# Fitting a nanobody to a bacterial prolyl isomerase

How does a binder satisfy a site that is both oily and polar? On this bacterial peptidyl-prolyl cis-trans isomerase, aromatic and aliphatic side chains sit beside glutamines, serines and loop backbone, which need new hydrogen-bond partners when water is displaced. Here a script mutates a nanobody against that site, building each variant on the current lead. All structures and binding outcomes are computed predictions, with no affinity measurements behind them.

Target: MVVPTTPAPTSMEVADLIKGTGTVLKTGDKFTAQYVLADYASHNDLQSSWSQGGFSATLSTGNLIAGWVKGLPGMKVGGRRELIIPPSLAYGAAGQSGIPGNDTLVFIVDLLKIG

Starting nanobody: EVQLQASGGGLVQAGGSLRLSCAASGRTGSIKAMAWFRQAPGKEREFVTAIRWHTGSTSYTDSVKGRFTISRDNAKNTVYLEMNSLKPEDTAVYYCATPKFILFISTEEEENYGYWGQGTQVTVSS

Modelled complex:
């Protein structure tokens, strides 16, 4: 995964790396995706869903980190989207297992299926 | 890869108590939460309780609040479920589980859990 070398942004950045052609993802949808997660500052890969047969979830507030709930709607099946998520939309000052506090995260998300 | 071993089930009379344990092994450094689910005969598996690893914060389904207590021992990578004032309705196979993916912040959704123990039977007789 390629992580930008510029200073971490203060707000979430979203970019479609590959535009999908299928159904459009909306908030509240159940979906299946693959993702890779890296730390923005260190460029280290932290986690990946590849090899697990896909990551399936409901795209809703309270279920997933806020950056995903805000950043994925509008994505089409078959697409690949980059999210650069500030800590306020991820794990905040507290962090999480394996994620330091106040950490900016980079996700690459492939949307495989809706429903 | 995390392996979970649940134990401590058994037969108990209504009003009695049991303590379940769930020990984690393997790649345990990524554990962020542990939960108990249960499946009664002929019913779907349902959430019982969870504890977040780094904060110790807990949640409980309404039917067990005040009767069940989840706790953790981080040094042993183990969670415990103290079940008091047991009722026949608590009869089920109890499963412990841990999430596979860091993205989930809800601890109550079964779909969020990717590693599961084999379960331990709890039977409460009247």
């Amino acid at each position: 995964m390629v992580v930008p070398t510029t200073p971490a942004p203060t707000s979430m950045e979203v970019a479609d790396l590959i535009k999908g052609t299928g159904t459009v993802l909306k908030t509240g949808d159940k979906f299946t995706a693959q993702y890779v997660l890296a730390d923005y500052a260190s460029h280290n890969d932290l986690q990946s869903s590849w090899s697990q047969g896909g990551f399936s979830a409901t795209l809703s507030t309270g279920n997933l980190i806020a950056g995903w709930v805000k950043g994925l709607p509008g994505m089409k099946v078959g697409g690949r989207r980059e999210l650069i998520i500030p800590p306020s939309l991820a794990y905040g000052a507290a962090g999480q297992s394996g994620i330091p506090g106040n950490d900016t995260l980079v996700f690459i998300v492939d949307l495989l299926k809706i429903g | 890869e995390v392996q979970l071993q649940a134990s401590g089930g058994g037969l108990v009379q209504a009003g009695g108590s049991l303590r379940l344990s769930c020990a984690a092994s393997g790649r345990t450094g990524s554990i962020k939460a542990m939960a108990w689910f249960r499946q009664a005969p002929g019913k779907e598996r349902e959430f019982v309780t969870a504890i977040r690893w780094h904060t110790g914060s807990t949640s409980y389904t309404d039917s067990v609040k005040g009767r069940f207590t989840i706790s953790r021992d981080n040094a042993k990578n183990t969670v415990y479920l103290e079940m008091n004032s047991l009722k026949p309705e608590d009869t089920a196979v109890y499963y412990c589980a841990t999430p596979k993916f860091i993205l989930f912040i809800s601890t109550e959704e079964e779909e969020n859990y990717g590693y599961w123990g084999q379960g331990t039977q709890v039977t409460v007789s009247s």

Numbering runs sequentially along each chain and follows no antibody scheme.

## 1. F101Y, L103W and I105Y

Is predicted binding stronger or weaker with F101Y, L103W and I105Y? Much weaker. In the starting CDR3 loop, F101 lies against target Y35 and F55, L103 nestles among target Y35, F55, I65, W68 and F107, and I105 follows the target loop from G62 to I65. Each replacement is larger, so crowding is plausible, but the variant cannot be placed reliably enough to tell.

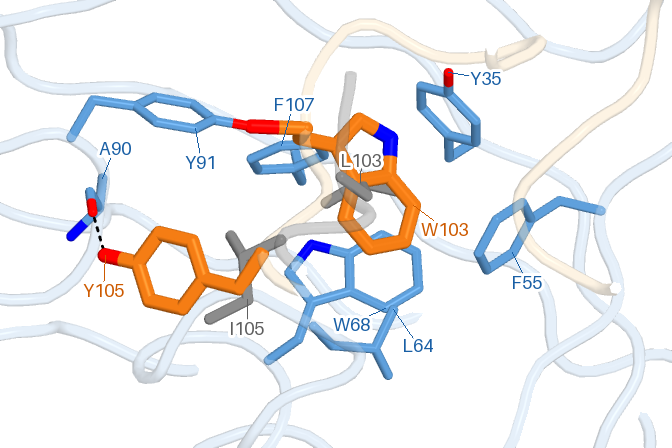
L103W and I105Y near target Y35, F55, L64 and W68, with old side chains gray, new ones orange and target residues blue. Only one of the repeated predictions is pictured each time, with dashes for its possible hydrogen bonds; the description keeps to bonds found in a majority of the models.

## 2. I31L, F101L and S106Q

Does the I31L, F101L, S106Q variant outperform the current lead? No, it is predicted to underperform. I31 in CDR1 and S106 in CDR3 originally make backbone hydrogen bonds with target S97 and G62, respectively. Losing the binder's F101 ring may cost aromatic contact, although the new arrangement is uncertain and no mutation is isolated.

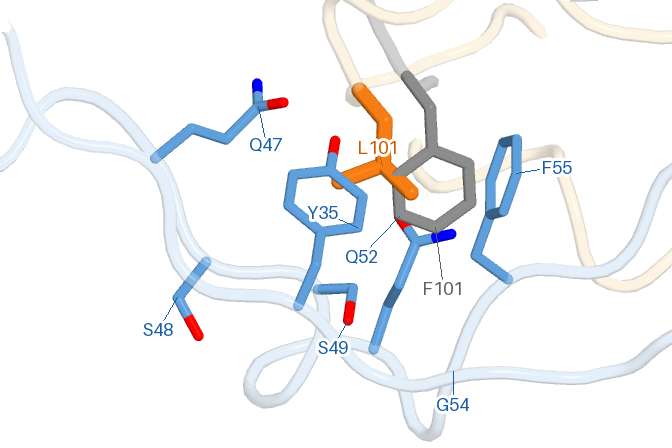
F101L beside target Y35, S49, Q52 and F55.

## 3. F101Y, I105H and N112F

Is it true that F101Y, I105H and N112F leave binding unaffected? No, predicted binding drops sharply. Among these CDR3 mutations, N112F removes an amide that hydrogen-bonds to target N63, while the others add polarity beside hydrophobic target residues. Either could hurt, but no dependable structure emerges.

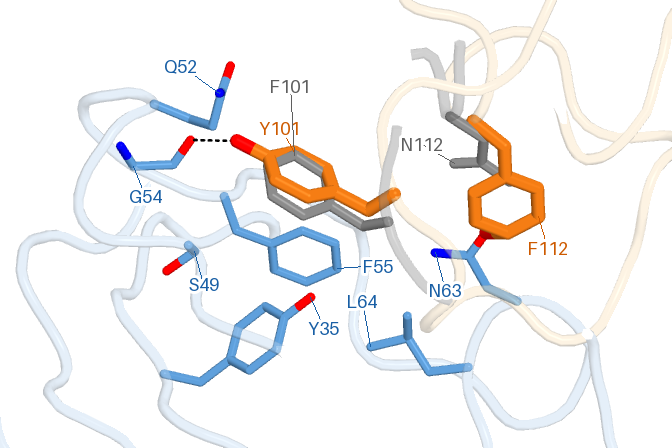
F101Y and N112F with target Y35, F55 and N63.

## 4. I102A

Would I102A compromise the nanobody's hold? Yes, the modelled hold loosens. I102 in CDR3 rests against target Q47, Y91 and I99, and its backbone bonds to that tyrosine. The variant's placement is unclear, but alanine retains the same backbone groups, suggesting that the lost hydrophobic bulk matters.

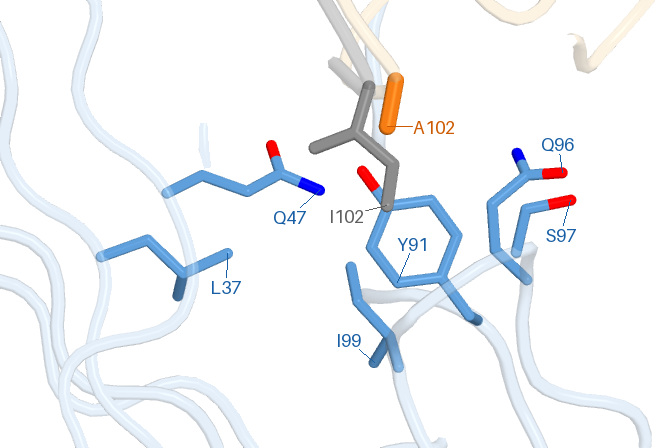
I102A among target Q47, Y91 and I99.

## 5. K32Y and S106N

Stronger or weaker: which describes binding with K32Y and S106N? Stronger, by prediction, and this variant becomes the current lead. In CDR1, Y32 meets target Q96 as lysine did, perhaps offering the amide a broader surface. In CDR3, N106 gives up a backbone bond to target G62 and only grazes that residue and N63. The contacts do not reveal which mutation helps.

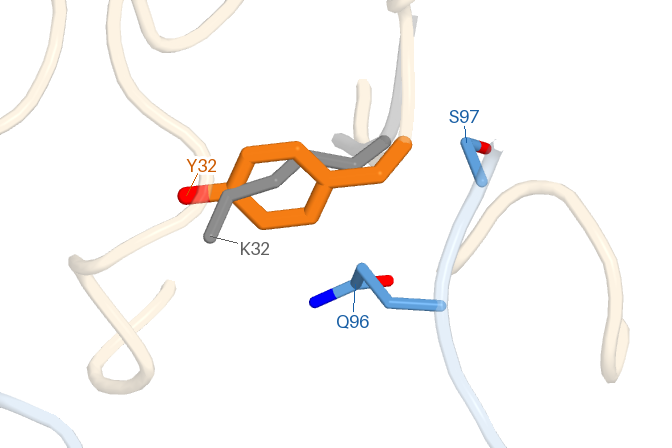
K32Y next to target Q96 and S97.

## 6. F101G, I105L and N106L

Does the F101G, I105L, N106L variant bind better than the current lead? No, it is predicted to fall far behind, with no trustworthy bound structure. Glycine deletes the ring facing target Y35 and F55 and may make CDR3 floppier. The leucines also alter the surface facing target G62 and N63, so the blame may be shared.

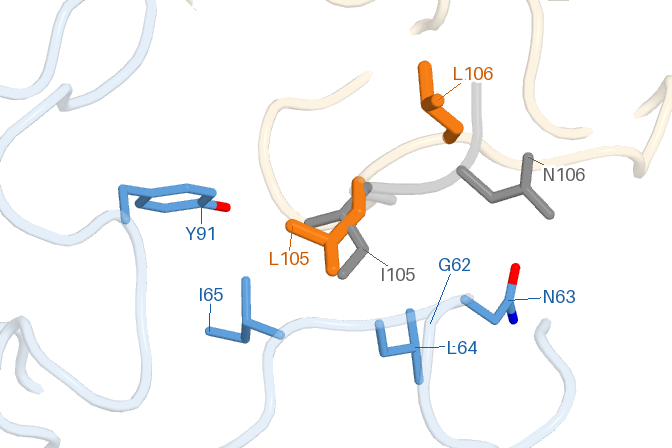
I105L and N106L along target G62, N63, L64 and I65.

## 7. K100N, L103I and N106E

Do K100N, L103I and N106E leave binding unchanged? Yes, predicted binding is essentially the same, and the current lead stays. In CDR3, N100 still hydrogen-bonds to target Q52, while E106 gains backbone bonds to target G62 and N63. I103 keeps leucine's aromatic neighbours and its backbone bond to target I65, suggesting that a similarly sized aliphatic group fits.

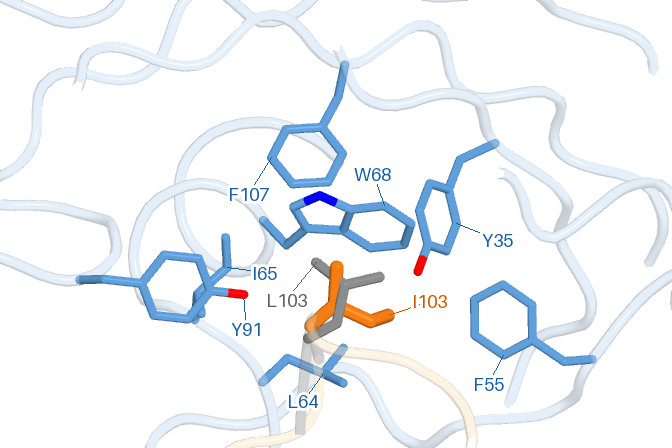
L103I amid target Y35, F55, L64, W68 and F107.

## 8. L103Y

Is L103Y likely to compromise the grip? Yes, the predicted loss is large. The variant has no clear position on the target, but this lone CDR3 mutation is informative. The pocket formed by target Y35, F55, I65, W68 and F107 accommodates leucine, and probably lacks room for tyrosine's ring or a partner for its hydroxyl.

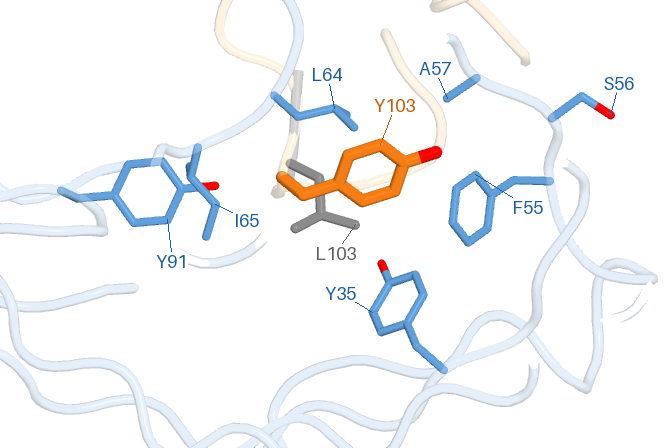
L103Y with target Y35, F55, L64 and I65.

## 9. R52Y and Y115L

Do R52Y and Y115L make binding stronger or weaker? Weaker, in the prediction. Binder position 52 in CDR2 only brushes target Q96 with either side chain. Y115 in CDR3 hydrogen-bonds to target Q52, whereas leucine makes no lasting contact. That missing bond is a plausible cause, though it is not tested alone.

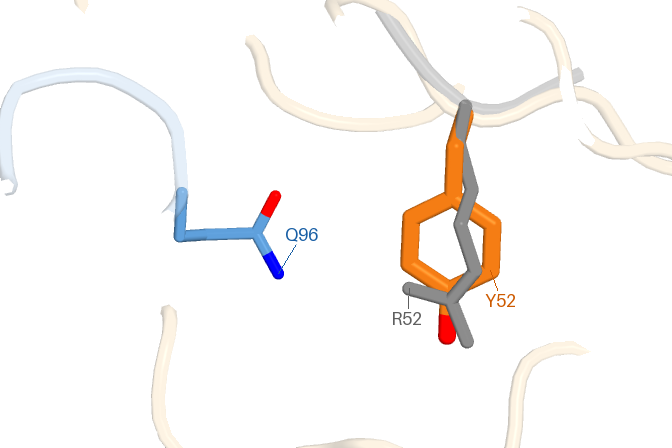
R52Y near target Q96.

## 10. Y32L and H54V

Does the Y32L, H54V variant outperform the current lead? Yes, computed binding improves, and both mutations carry forward. L32 in CDR1 and V54 in CDR2 keep their predecessors' contact with target Q96, although the histidine's hydrogen bond to the target G95 backbone disappears. That bond seems dispensable, but the contacts do not explain the gain.

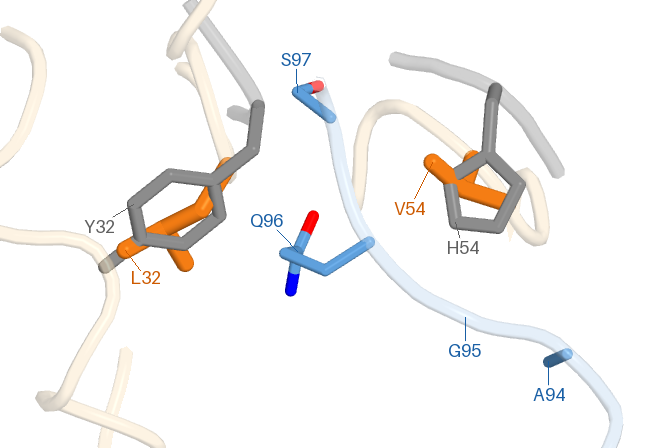
H54V and Y32L around target G95, Q96 and S97.

## 11. I105T

Is binding unaffected by I105T? No, it is predicted to rise, making this the current lead. T105 in CDR3 preserves the backbone bond to target N63 and contact with target L64 and I65, while adding hydrogen bonds to the backbone of target G62, N63 and L64. Threonine branches like isoleucine but carries a hydroxyl, which likely suits this loop. Elsewhere, binder K100 stops leaning on target Q52.

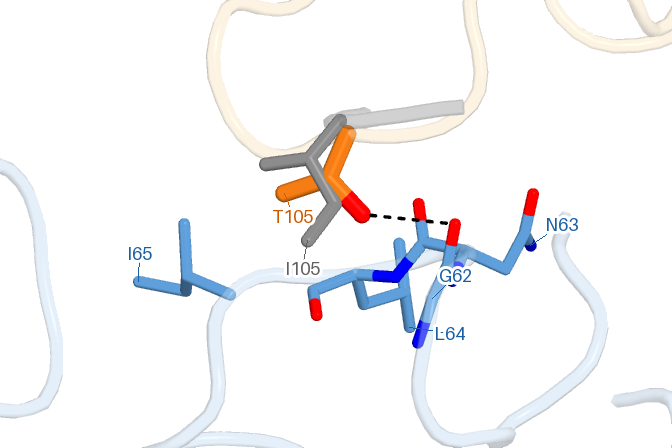
I105T against target G62, N63, L64 and I65.

## 12. G29F, L32Y and P99Y

Would G29F, L32Y and P99Y compromise the hold? Unlikely; the modelled hold tightens, and all three join the current lead. In CDR1, the restored Y32 keeps contact with target Q96 and now also meets S97 and hydrogen-bonds to Q47, while F29 loses glycine's backbone bond to target G98. CDR3 position 99 has no persistent target contact before or after, but neighbouring K100 re-engages target Q52. The benefit could be partly indirect.

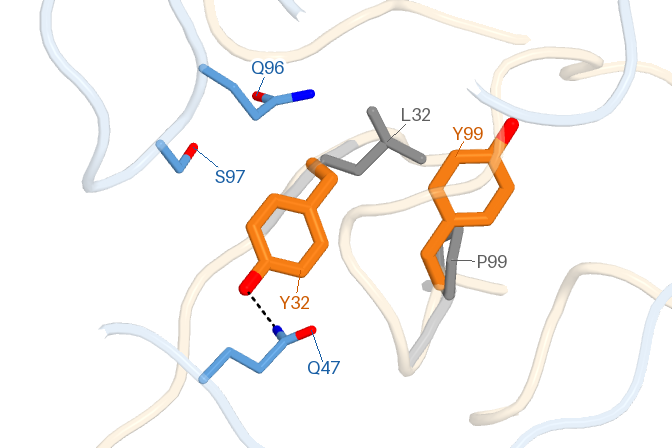
L32Y and P99Y with target Q47, Q96 and S97.

## 13. T55S, F104H and T105L

Is binding stronger or weaker after T55S, F104H and T105L? It is predicted to be far weaker. In CDR3, H104 retains contact with target F55 but loses A57 and L64, and L105 cannot make threonine's side-chain hydrogen bonds. In CDR2, S55 loses a faint contact with target A94. Lost hydrophobic and polar contacts may both contribute.

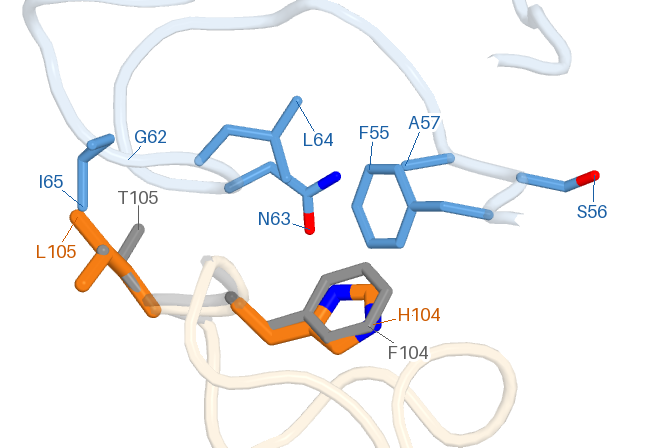
T105L and F104H beside target F55, A57, N63 and L64.

## 14. W53H

Does the W53H variant outdo the current lead? No, its computed binding is far poorer. Both side chains at this CDR2 position merely skim target S97, so the contacts leave the drop unexplained. Tryptophan might help support the nanobody's own loops.

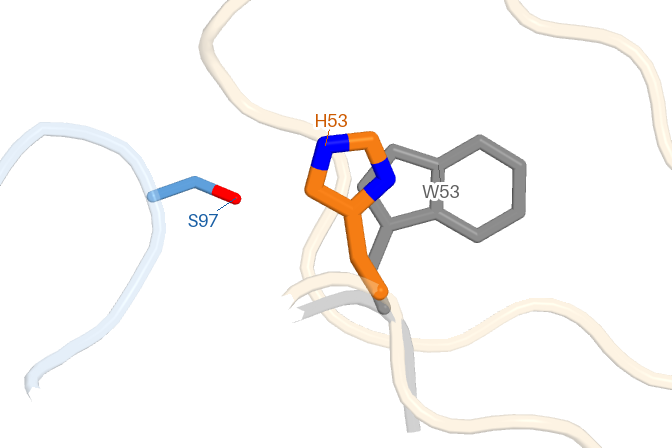
W53H near target S97.

## 15. I31Q and L103Y

Would binding stay the same with I31Q and L103Y? No, it is expected to fall steeply. The bound arrangement is unresolved, leaving the fate of the CDR1 backbone bond to target S97 unknown. L103Y is damaging alone in variant 8, so a poor fit in the aromatic pocket could suffice here.

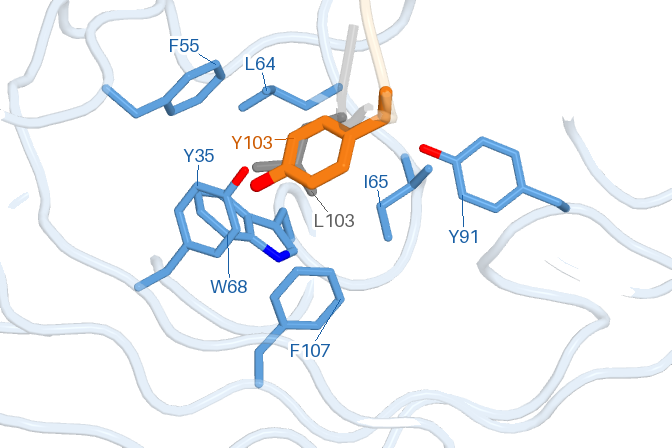
L103Y among target Y35, F55, W68 and F107.

## 16. F104L and E109T

Are F104L and E109T likely to compromise the hold? Yes, it weakens in the prediction. In CDR3, L104 reaches target F55 but no longer A57 or L64, and binder L103 trades contact with target F107 for L64. Binder position 109 remains at the fringe of target N63. As in variant 13, losing phenylalanine's reach is a reasonable suspect.

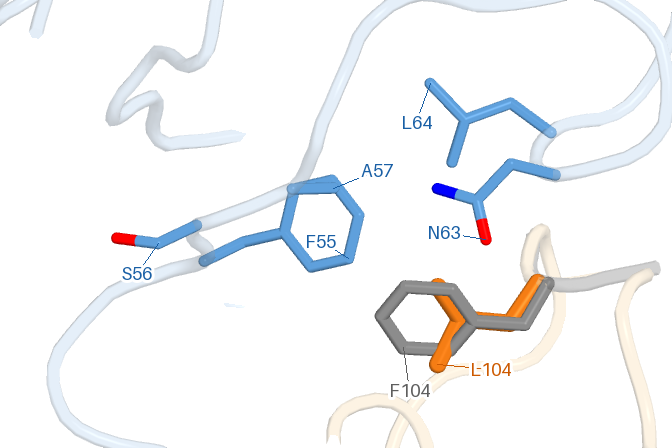
F104L facing target F55, A57 and L64.

## What this target wants

The best design is variant 12, predicted to bind far better than the start. It carries G29F, K32Y, H54V, P99Y, I105T and S106N.

Final nanobody: EVQLQASGGGLVQAGGSLRLSCAASGRTFSIYAMAWFRQAPGKEREFVTAIRWVTGSTSYTDSVKGRFTISRDNAKNTVYLEMNSLKPEDTAVYYCATYKFILFTNTEEEENYGYWGQGTQVTVSS

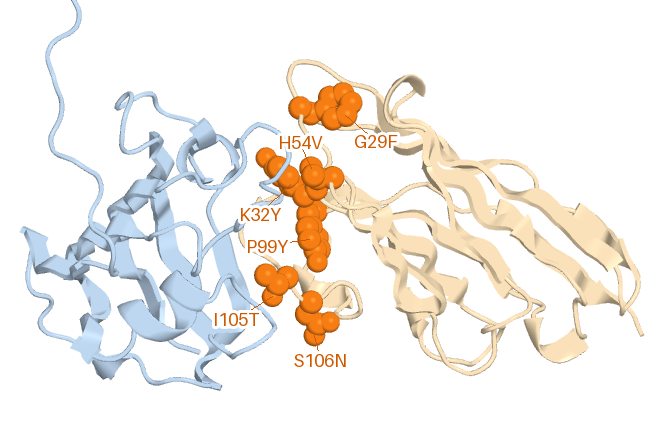
The final complex, with the target pale blue, the binder pale orange and side chains that differ from the start as orange spheres.

The predictions favor a hydrophobic CDR3 core: phenylalanine at 101 against target Y35 and F55, isoleucine at 102 against target Y91, leucine or perhaps isoleucine at 103 in the aromatic pocket, and phenylalanine at 104 spanning target F55, A57 and L64. The evidence for binder positions 101 and 104 comes only from combined mutations.

Around that core, they favor well-placed hydroxyls. The clearest case is binder T105, which bonds to the target's loop backbone. The best design also sets binder Y32 against target Q47 and Q96, and binder Y115 against target Q52.

In the binder, the predictions argue against tyrosine at 103, trimming 102 to alanine and, less certainly, replacing either core phenylalanine. They also favor keeping W53, a reminder that a residue with little target contact can still matter.